A nanobody against the anti-sigma F factor antagonist

The surface that this nanobody covered on the anti-sigma F factor antagonist from Eubacteriales was a largely hydrophobic patch, formed by neighbouring helices and bordered by loops and charged side chains. All structures and outcomes described here were computed, so each change in binding is a prediction and not a measurement.

Target sequence: MDISFDVIGKNMIITMEKELDHHNAEIVRNAADKYIYTNKITNIIFDFKKTIFMDSSGIGVILGRYKMVSTLGGKISVVNVRPEVERILLLSGLYKLIKKYESLEEALENENV

Starting nanobody sequence: EVQLVESGGGLVQPGGSLRLSCAASGRTHGSFAYGWFRQAPGKGRELVASIIPAVGFTYYPDSVEGRFTISRDNAKRMVYLQMNSLRAEDTAVYYCAAIGSSRARGIQFYWGQGTQVTVSS

Structure prediction before any mutation:
């Protein structure tokens, strides 16, 4: 199962795998930066429906993407966050910078308004 | 084993300042953050500041934002909490923590012994 990337309007949807660790974080960083540069997207939505583990490398990826899209006036959103990942996002303080939605549909509706 | 030792607590008047220090020793492998927590009598521990050393990101809840500052000296293995404009509701035992995440155990906290901060007129 591979990490997948979809584009809807100015939104890039990144569907993560079971884990967001050092290896997967590098893959996400490289692909997301390429898509942002070539496809003129401004927002990123991380879909964590499959994700049950994240470490500090994952936090770094999210923060780095936040810094990048913010210079373009864009936002980072997360959807389908499981309890394990929710605890890490909450304790890290990232919810001050990113928005959580309960579903991809909700995120797309709010980011298109 | 991670060992954390807090110091710098004490009695202070409202509006005053204190600087808490946390000396970290031992193995911190797997830790993604350091934090300061506080516990008032009869309440659970509450996070008041965290720092993620790998990226330098800091977090504060609204109750202390603008008044508290966490910092780290990696070479000295120290974590600090500068507390300004202290209020009576800041009275608590303050704990330094190292915060880790692992696949097998989830989130783990490694705690110091705590240092009392009392804000009283």
């Amino acid at each position: 199962m591979d990490i997948s990337f979809d584009v809807i309007g100015k939104n890039m949807i990144i569907t993560m795998e079971k884990e967001l660790d050092h290896h997967n974080a590098e893959i996400v960083r490289n692909a997301a930066d390429k898509y942002i540069y070539t496809n003129k997207i401004t927002n990123i939505i991380f879909d964590f429906k499959k994700t049950i583990f994240m470490d500090s490398s994952g936090i770094g990826v999210i923060l780095g993407r936040y810094k990048m899209v913010s210079t373009l006036g864009g936002k980072i959103s997360v959807v389908n966050v499981r309890p394990e990942v929710e605890r890490i996002l909450l304790l890290s303080g990232l919810y001050k910078l990113i928005k959580k939605y309960e579903s991809l549909e909700e995120a797309l509706e709010n980011e298109n308004v | 084993e991670v060992q954390l030792v807090e110091s710098g607590g004490g009695l202070v008047q409202p509006g005053g300042s204190l600087r808490l220090s946390c000396a970290a020793s031992g193995r911190t492998h797997g830790s993604f953050a350091y934090g300061w927590f506080r516990q008032a009598p009869g309440k659970g521990r509450e996070l008041v500041a965290s720092i993620i050393p790998a990226v330098g990101f800091t977090y504060y809840p609204d109750s202390v934002e603008g008044r508290f500052t966490i910092s780290r000296d990696n070479a000295k293995r120290m974590v600090y909490l500068q507390m300004n404009s202290l209020r009576a509701e800041d009275t608590a035992v303050y704990y330094c923590a190292a915060i880790g995440s692992s696949r097998a155990r989830g989130i783990q906290f490694y705690w110091g012994q705590g240092t009392q901060v009392t804000v009283s007129s």

Residues are numbered sequentially along each chain, not by an antibody scheme. At the outset, the binder's CDR1 and CDR2 loops lay across target Ser56, Ile59, Leu63 and the stretch from Ser92 to Leu97. CDR3 covered target Arg87, Ile88 and Leu91 and reached the acidic Glu19 and Asp21. Each step modified the current lead, initially this design, and was compared with it.

The first step combined S50P in CDR2 with S102D in CDR3, and the modelled interaction got weaker. The serines had only grazed the target, Ser50 at Leu91 and Ser92, and Ser102 at Phe53. The variant had no reliable pose, so neither proline's backbone restriction nor the new charge could be singled out.

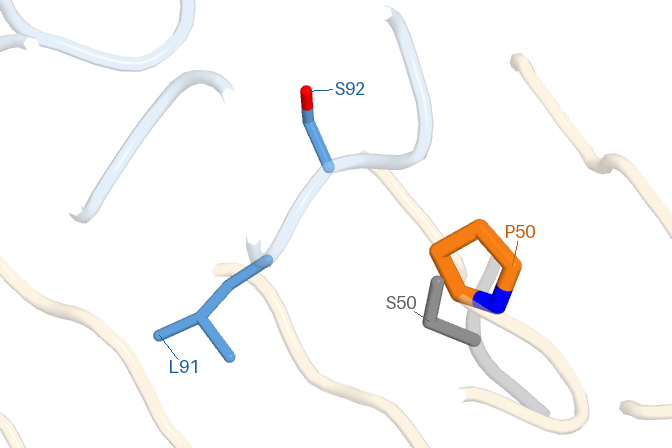
S50P beside target Leu91 and Ser92, with the old side chain gray, the new one orange and target residues blue. Dashes in these pictures mark polar contacts in a single prediction; only those that persist from model to model count as bonds in the text.

Y59K in CDR2 was predicted to be severely damaging. The binder's tyrosine had rested on target Gly93 and Lys96, whereas the lysine variant could not be placed with confidence. Losing a flat ring and bringing a positive charge near Lys96 may both have contributed.

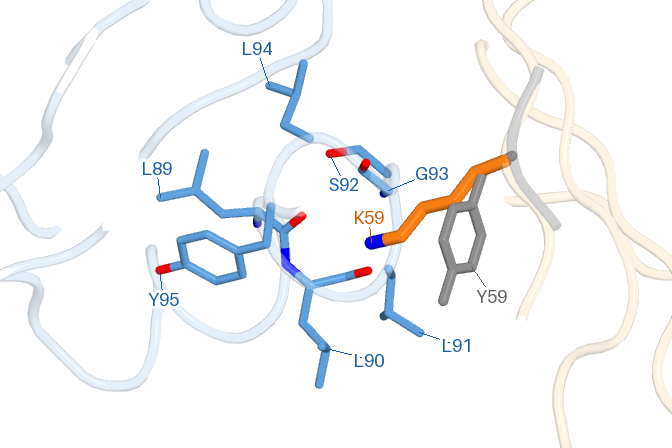
Y59K, laid onto the earlier design's pose, with target residues Leu89 to Tyr95.

The pair F32L in CDR1 and I52N in CDR2 was predicted to be tolerated. Binder residue 32 moved from target Ser56 and Ile59 to Asp55 and Ile88. Residue 52 exchanged packing on target Ile59 and Ser92 for a hydrogen bond to the Ser92 backbone. Gains and losses apparently balanced, and the lead was unchanged.

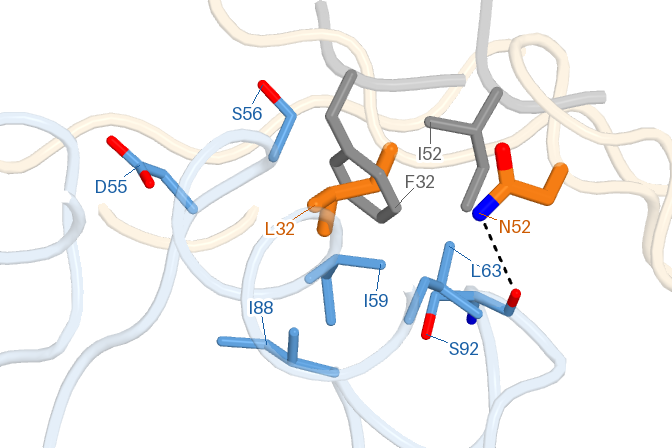
F32L and I52N among target Asp55, Ser56, Ile59, Leu63, Ile88 and Ser92.

With I107D in CDR3, the modelled interaction weakened and no dependable pose emerged. The isoleucine had lain against target Arg87, Ile88 and Leu91. Aspartate might seem a partner for the arginine, but stripping water from a carboxylate beside the aliphatic residues probably cost too much.

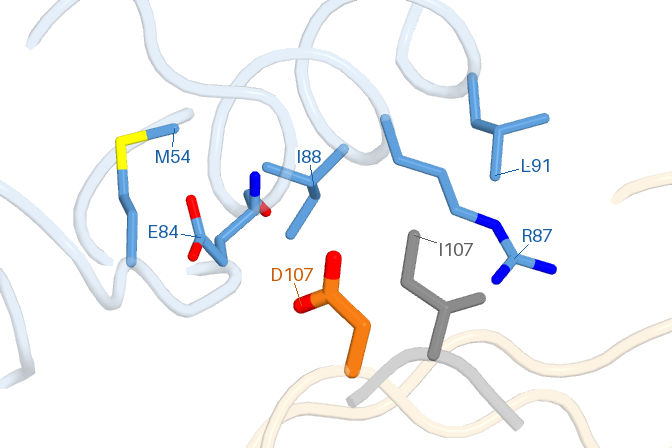
I107D near target Met54, Glu84, Arg87, Ile88 and Leu91.

R103Y in CDR3 left the modelled interaction about as strong and was not kept. The arginine had formed salt bridges with target Glu19 and Asp21 while packing on Glu19 and Phe53. Tyrosine preserved that packing, added target His23, and hydrogen-bonded to Asp21 and His23. Neutral polar contacts could apparently stand in for the ion pairs.

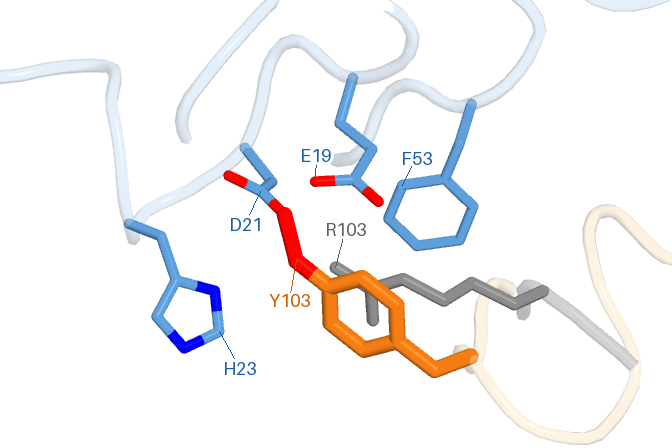
R103Y with target Glu19, Asp21, His23 and Phe53.

A33I in CDR1 made the modelled interaction much stronger and entered the lead. Alanine had made no lasting contact, but isoleucine reached target Ile88, plausibly filling a hydrophobic gap. Binder Ile99 also settled on target Leu91, and binder Ser31 and Ser50 gained hydrogen bonds to target Ser56 and the Leu91 backbone, respectively.

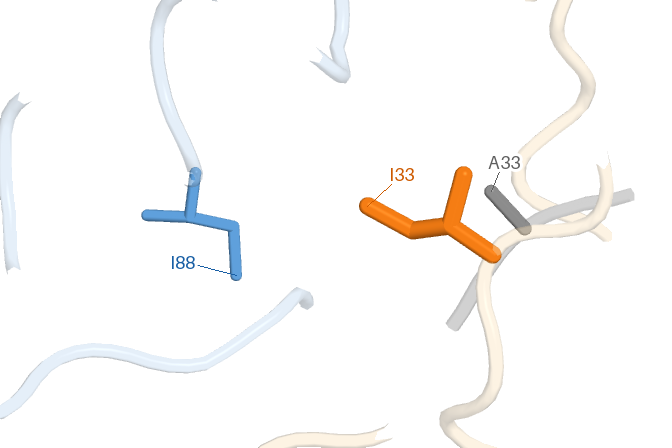
A33I next to target Ile88.

Together, S50Y and S101A in CDR3 were predicted to be highly damaging. Binder Tyr50 packed on target Leu91 and Ser92, and its hydrogen bond went to the backbone of Ser92 instead of Leu91. Binder Ala101 stayed on target Phe53 and Asp55 but lacked the hydroxyl that had bonded to the Met54 backbone. Crowding by the ring was possible, since binder Ile52 left target Ser92, but the two effects were not separated.

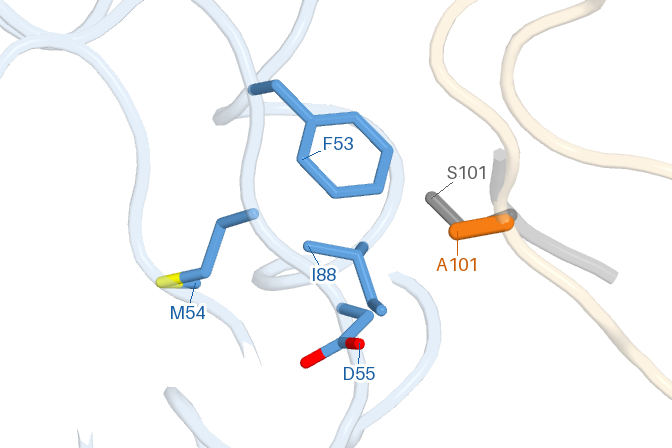
S101A with target Phe53, Met54, Asp55 and Ile88.

The substitution Y59I weakened the modelled interaction. Isoleucine kept target Gly93 and Lys96 and exchanged Ser92 for Leu94 and Leu97, while binder Ile52 also lost target Ser92. With lysine having fared poorly too, this backbone-rich surface seemed to prefer a flat ring over hydrophobicity alone.

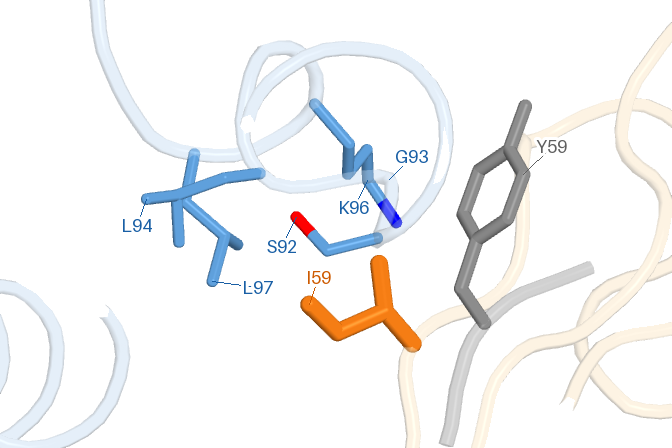
Y59I against target Ser92, Gly93, Leu94, Lys96 and Leu97.

S31G in CDR1 was predicted to be tolerated, without displacing the lead. The hydrogen bond to target Ser56 came from the binder's backbone, so glycine could make it too.

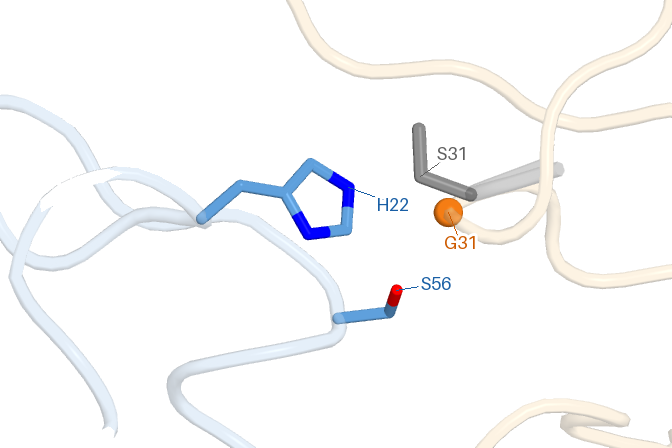
S31G near target His22 and Ser56.

The next step paired S31L with I107L and was predicted to be advantageous. Binder Leu31 gave up the bond to target Ser56 and made no steady contact, but neighbouring Phe32 gained packing on target Asp55, Ser56 and Ile59. Binder Leu107 kept target Arg87 and Ile88 and extended to Glu84. Both substitutions were carried forward, their separate contributions unknown.

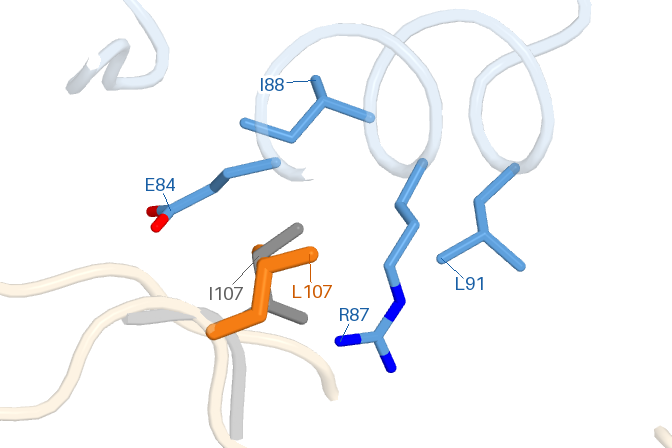
I107L with target Glu84, Arg87, Ile88 and Leu91.

When A54D in CDR2 was combined with L107F, the modelled interaction got stronger again. Binder Ala54 had made no stable contact, whereas aspartate packed against target Ser56 and hydrogen-bonded to it. Binder Phe107 traded target Glu84 for Leu91 while still covering Arg87 and Ile88. Each suited its neighbours chemically, and either could have produced the gain. The pair joined the lead.

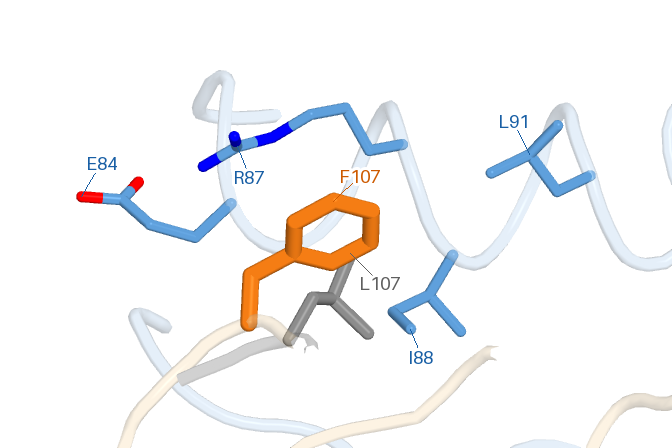
L107F over target Glu84, Arg87, Ile88 and Leu91.

I99L in CDR3 was predicted to be very damaging. The side chain shifted from target Leu91 to Ile88, and binder Phe107 lost target Arg87 and Leu91 while gaining Phe53. Leucine branches farther from the backbone than isoleucine, and this shape may have dislodged the nearby ring.

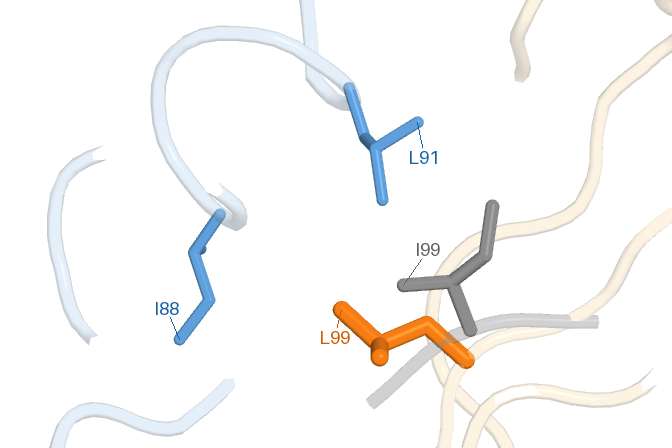
I99L beside target Ile88 and Leu91.

V55Y in CDR2 with S102L made the modelled interaction far weaker. Valine had touched target Leu63; tyrosine spread over Ser56, Ile59, Gly60 and Leu63 and bonded to the helix backbone. Binder Leu102, like serine, hardly reached target Phe53. Meanwhile binder Ile33 lost target Leu91, and binder Asp54 its packing on target Ser56. New contacts may have come at the expense of better ones, though neither substitution was tested alone.

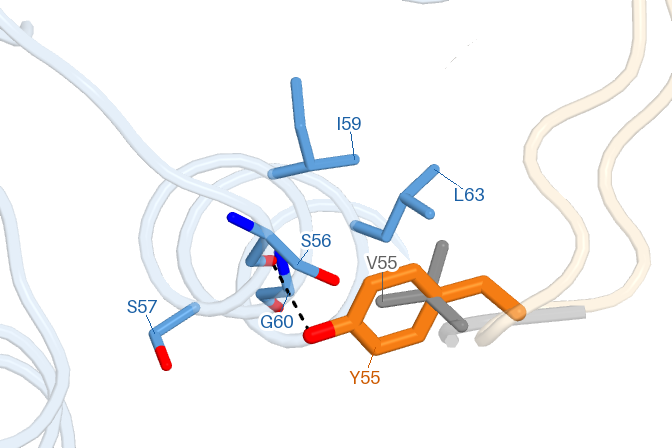
V55Y along target Ser56, Ser57, Ile59, Gly60 and Leu63.

For S101N, the modelled interaction held roughly steady. Serine in this lead only packed on target Phe53; asparagine added Ile88 and restored a hydrogen bond to the Met54 backbone. Lost packing by binder Phe37 and Arg103 may have offset this, and serine was retained.

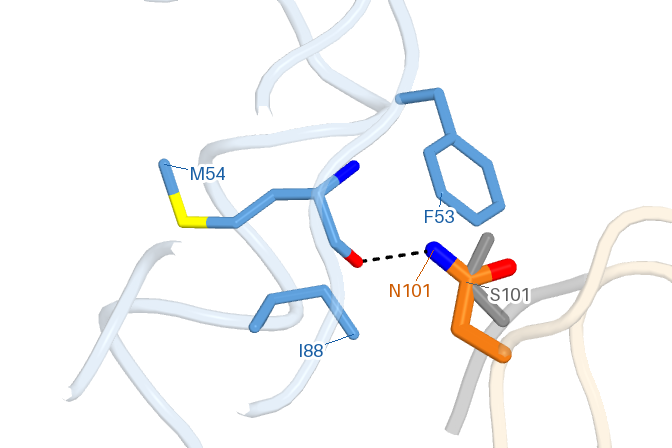
S101N with target Phe53, Met54 and Ile88.

I99A together with S101T was predicted to be tolerated and was not adopted. Binder Ala99 only brushed target Leu91, while Thr101 kept serine's contact with target Phe53. Read alongside I99L, this suggested that a misfitting side chain at binder position 99 cost more than a small one.

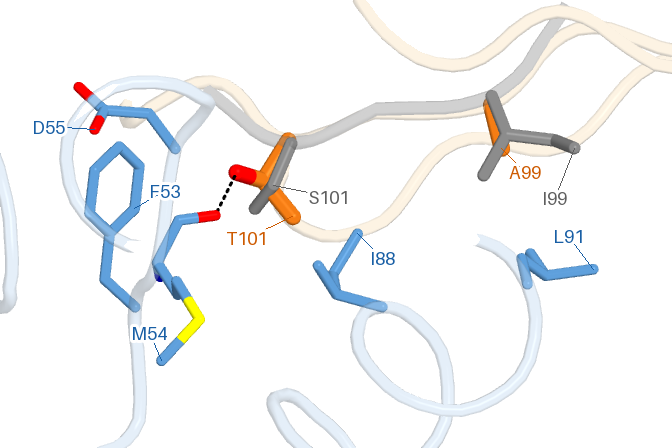
S101T and I99A near target Phe53, Met54, Asp55, Ile88 and Leu91.

Substituting I52V strengthened the modelled interaction, and the variant became the current lead. Valine kept isoleucine's contacts with target Ile59 and Ser92. Binder Phe32 and Ile33 now also reached target Ile59, and Ile33 regained Ile88, so removing one carbon may have let CDR1 sit closer.

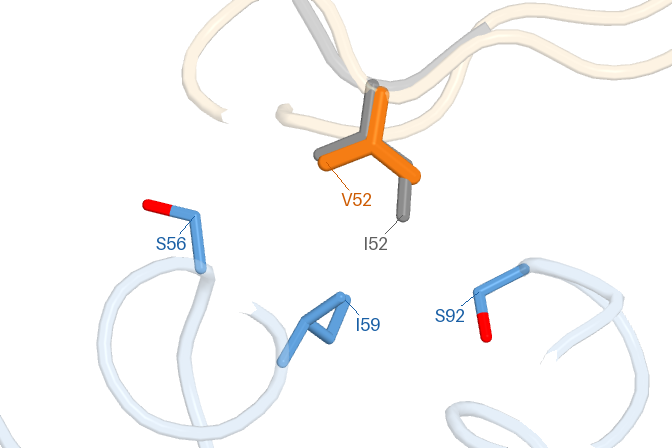
I52V with target Ser56, Ile59 and Ser92.

A step combining Y59Q with G106R in CDR3 was predicted to be strongly damaging. Glutamine still lay on target Gly93 and Lys96. Glycine had been marginally in touch with target Glu84, but arginine found no stable partner, and binder Arg103 lost its salt bridge to target Glu19. The result matched the earlier losses of the tyrosine, although a disturbed CDR3 could also explain it.

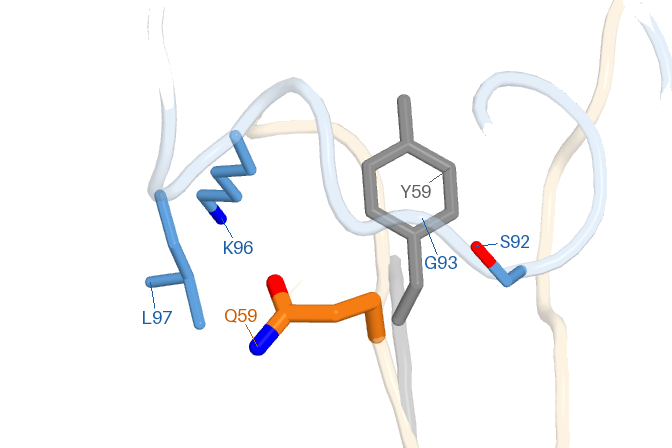
Y59Q against target Ser92, Gly93, Lys96 and Leu97.

The modelled interaction got weaker with I33Y. Isoleucine had come to bridge target Ile59, Ile88, Leu91 and Ser92. Tyrosine hydrogen-bonded to the Leu91 backbone but lost Ile59 and Ile88. The site thus appeared to want more bulk than alanine, in a compact aliphatic form.

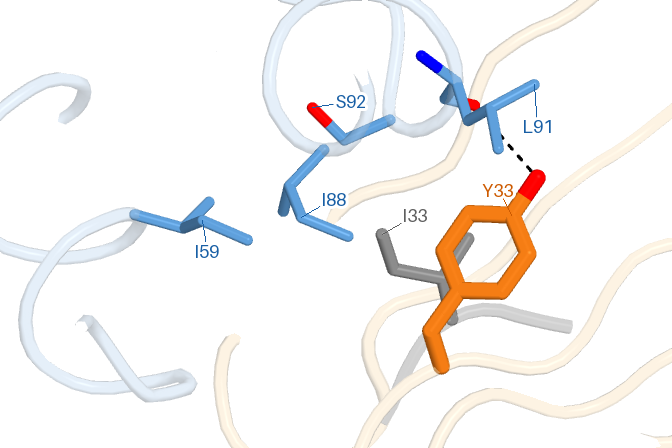
I33Y among target Ile59, Ile88, Leu91 and Ser92.

D54Q with R103E greatly weakened the modelled interaction. Binder Gln54 preserved the contacts with target Ser56, but Glu103 lost arginine's hold on target Glu19, Asp21 and Phe53. Binder Phe107 also slipped off target Arg87 and Leu91. Since neutral tyrosine had been tolerated at 103, repulsion between carboxylates was the likelier cause, though it was not isolated.

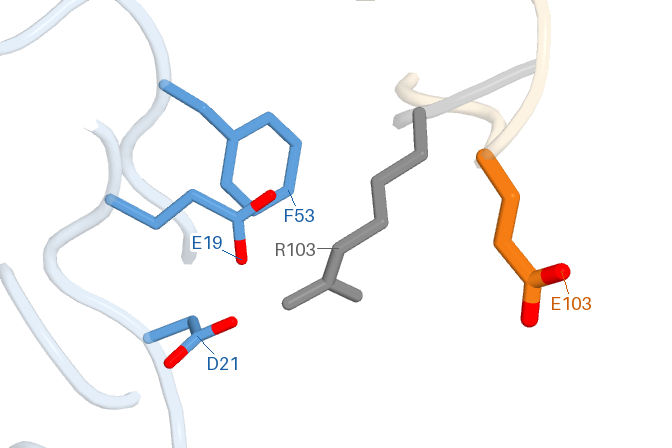
R103E near target Glu19, Asp21 and Phe53.

The best design overall carried S31L, A33I, I52V, A54D and I107F. Its interface was modelled with confidence, and its predicted binding was much stronger than at the start.

Final nanobody sequence: EVQLVESGGGLVQPGGSLRLSCAASGRTHGLFIYGWFRQAPGKGRELVASIVPDVGFTYYPDSVEGRFTISRDNAKRMVYLQMNSLRAEDTAVYYCAAIGSSRARGFQFYWGQGTQVTVSS

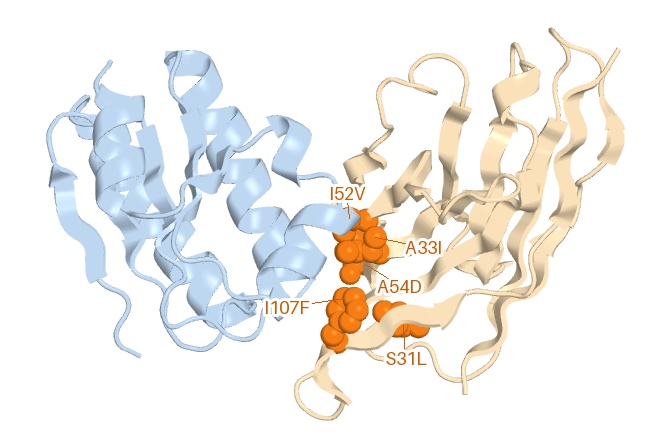
The final complex, with the target pale blue, the binder pale orange and side chains that differ from the start as orange spheres.

The predictions favored close hydrophobic cover of target Ile59, Ile88 and Leu91. On the binder, this meant isoleucine at 33, the compact valine at 52 and a large nonpolar residue such as phenylalanine at 107, supported by Phe32, Phe57, Ile99 and Phe109. Around that core, they favored tyrosine at binder position 59 over target Gly93 and Lys96, and arginine or tyrosine at 103 facing target Glu19 and Asp21. Binder Asp54 supplied a hydrogen bond to target Ser56, and positions 31 and 101 accepted several side chains.

The predictions argued against aspartate at binder position 107, leucine at 99, tyrosine at 33 and replacing the ring at 59. Less certainly, because they were tested only in pairs, they disfavored glutamate at 103, proline at 50 and tyrosine at 50 or 55. On this surface, fitting alongside neighbouring side chains appeared to matter more than adding contacts.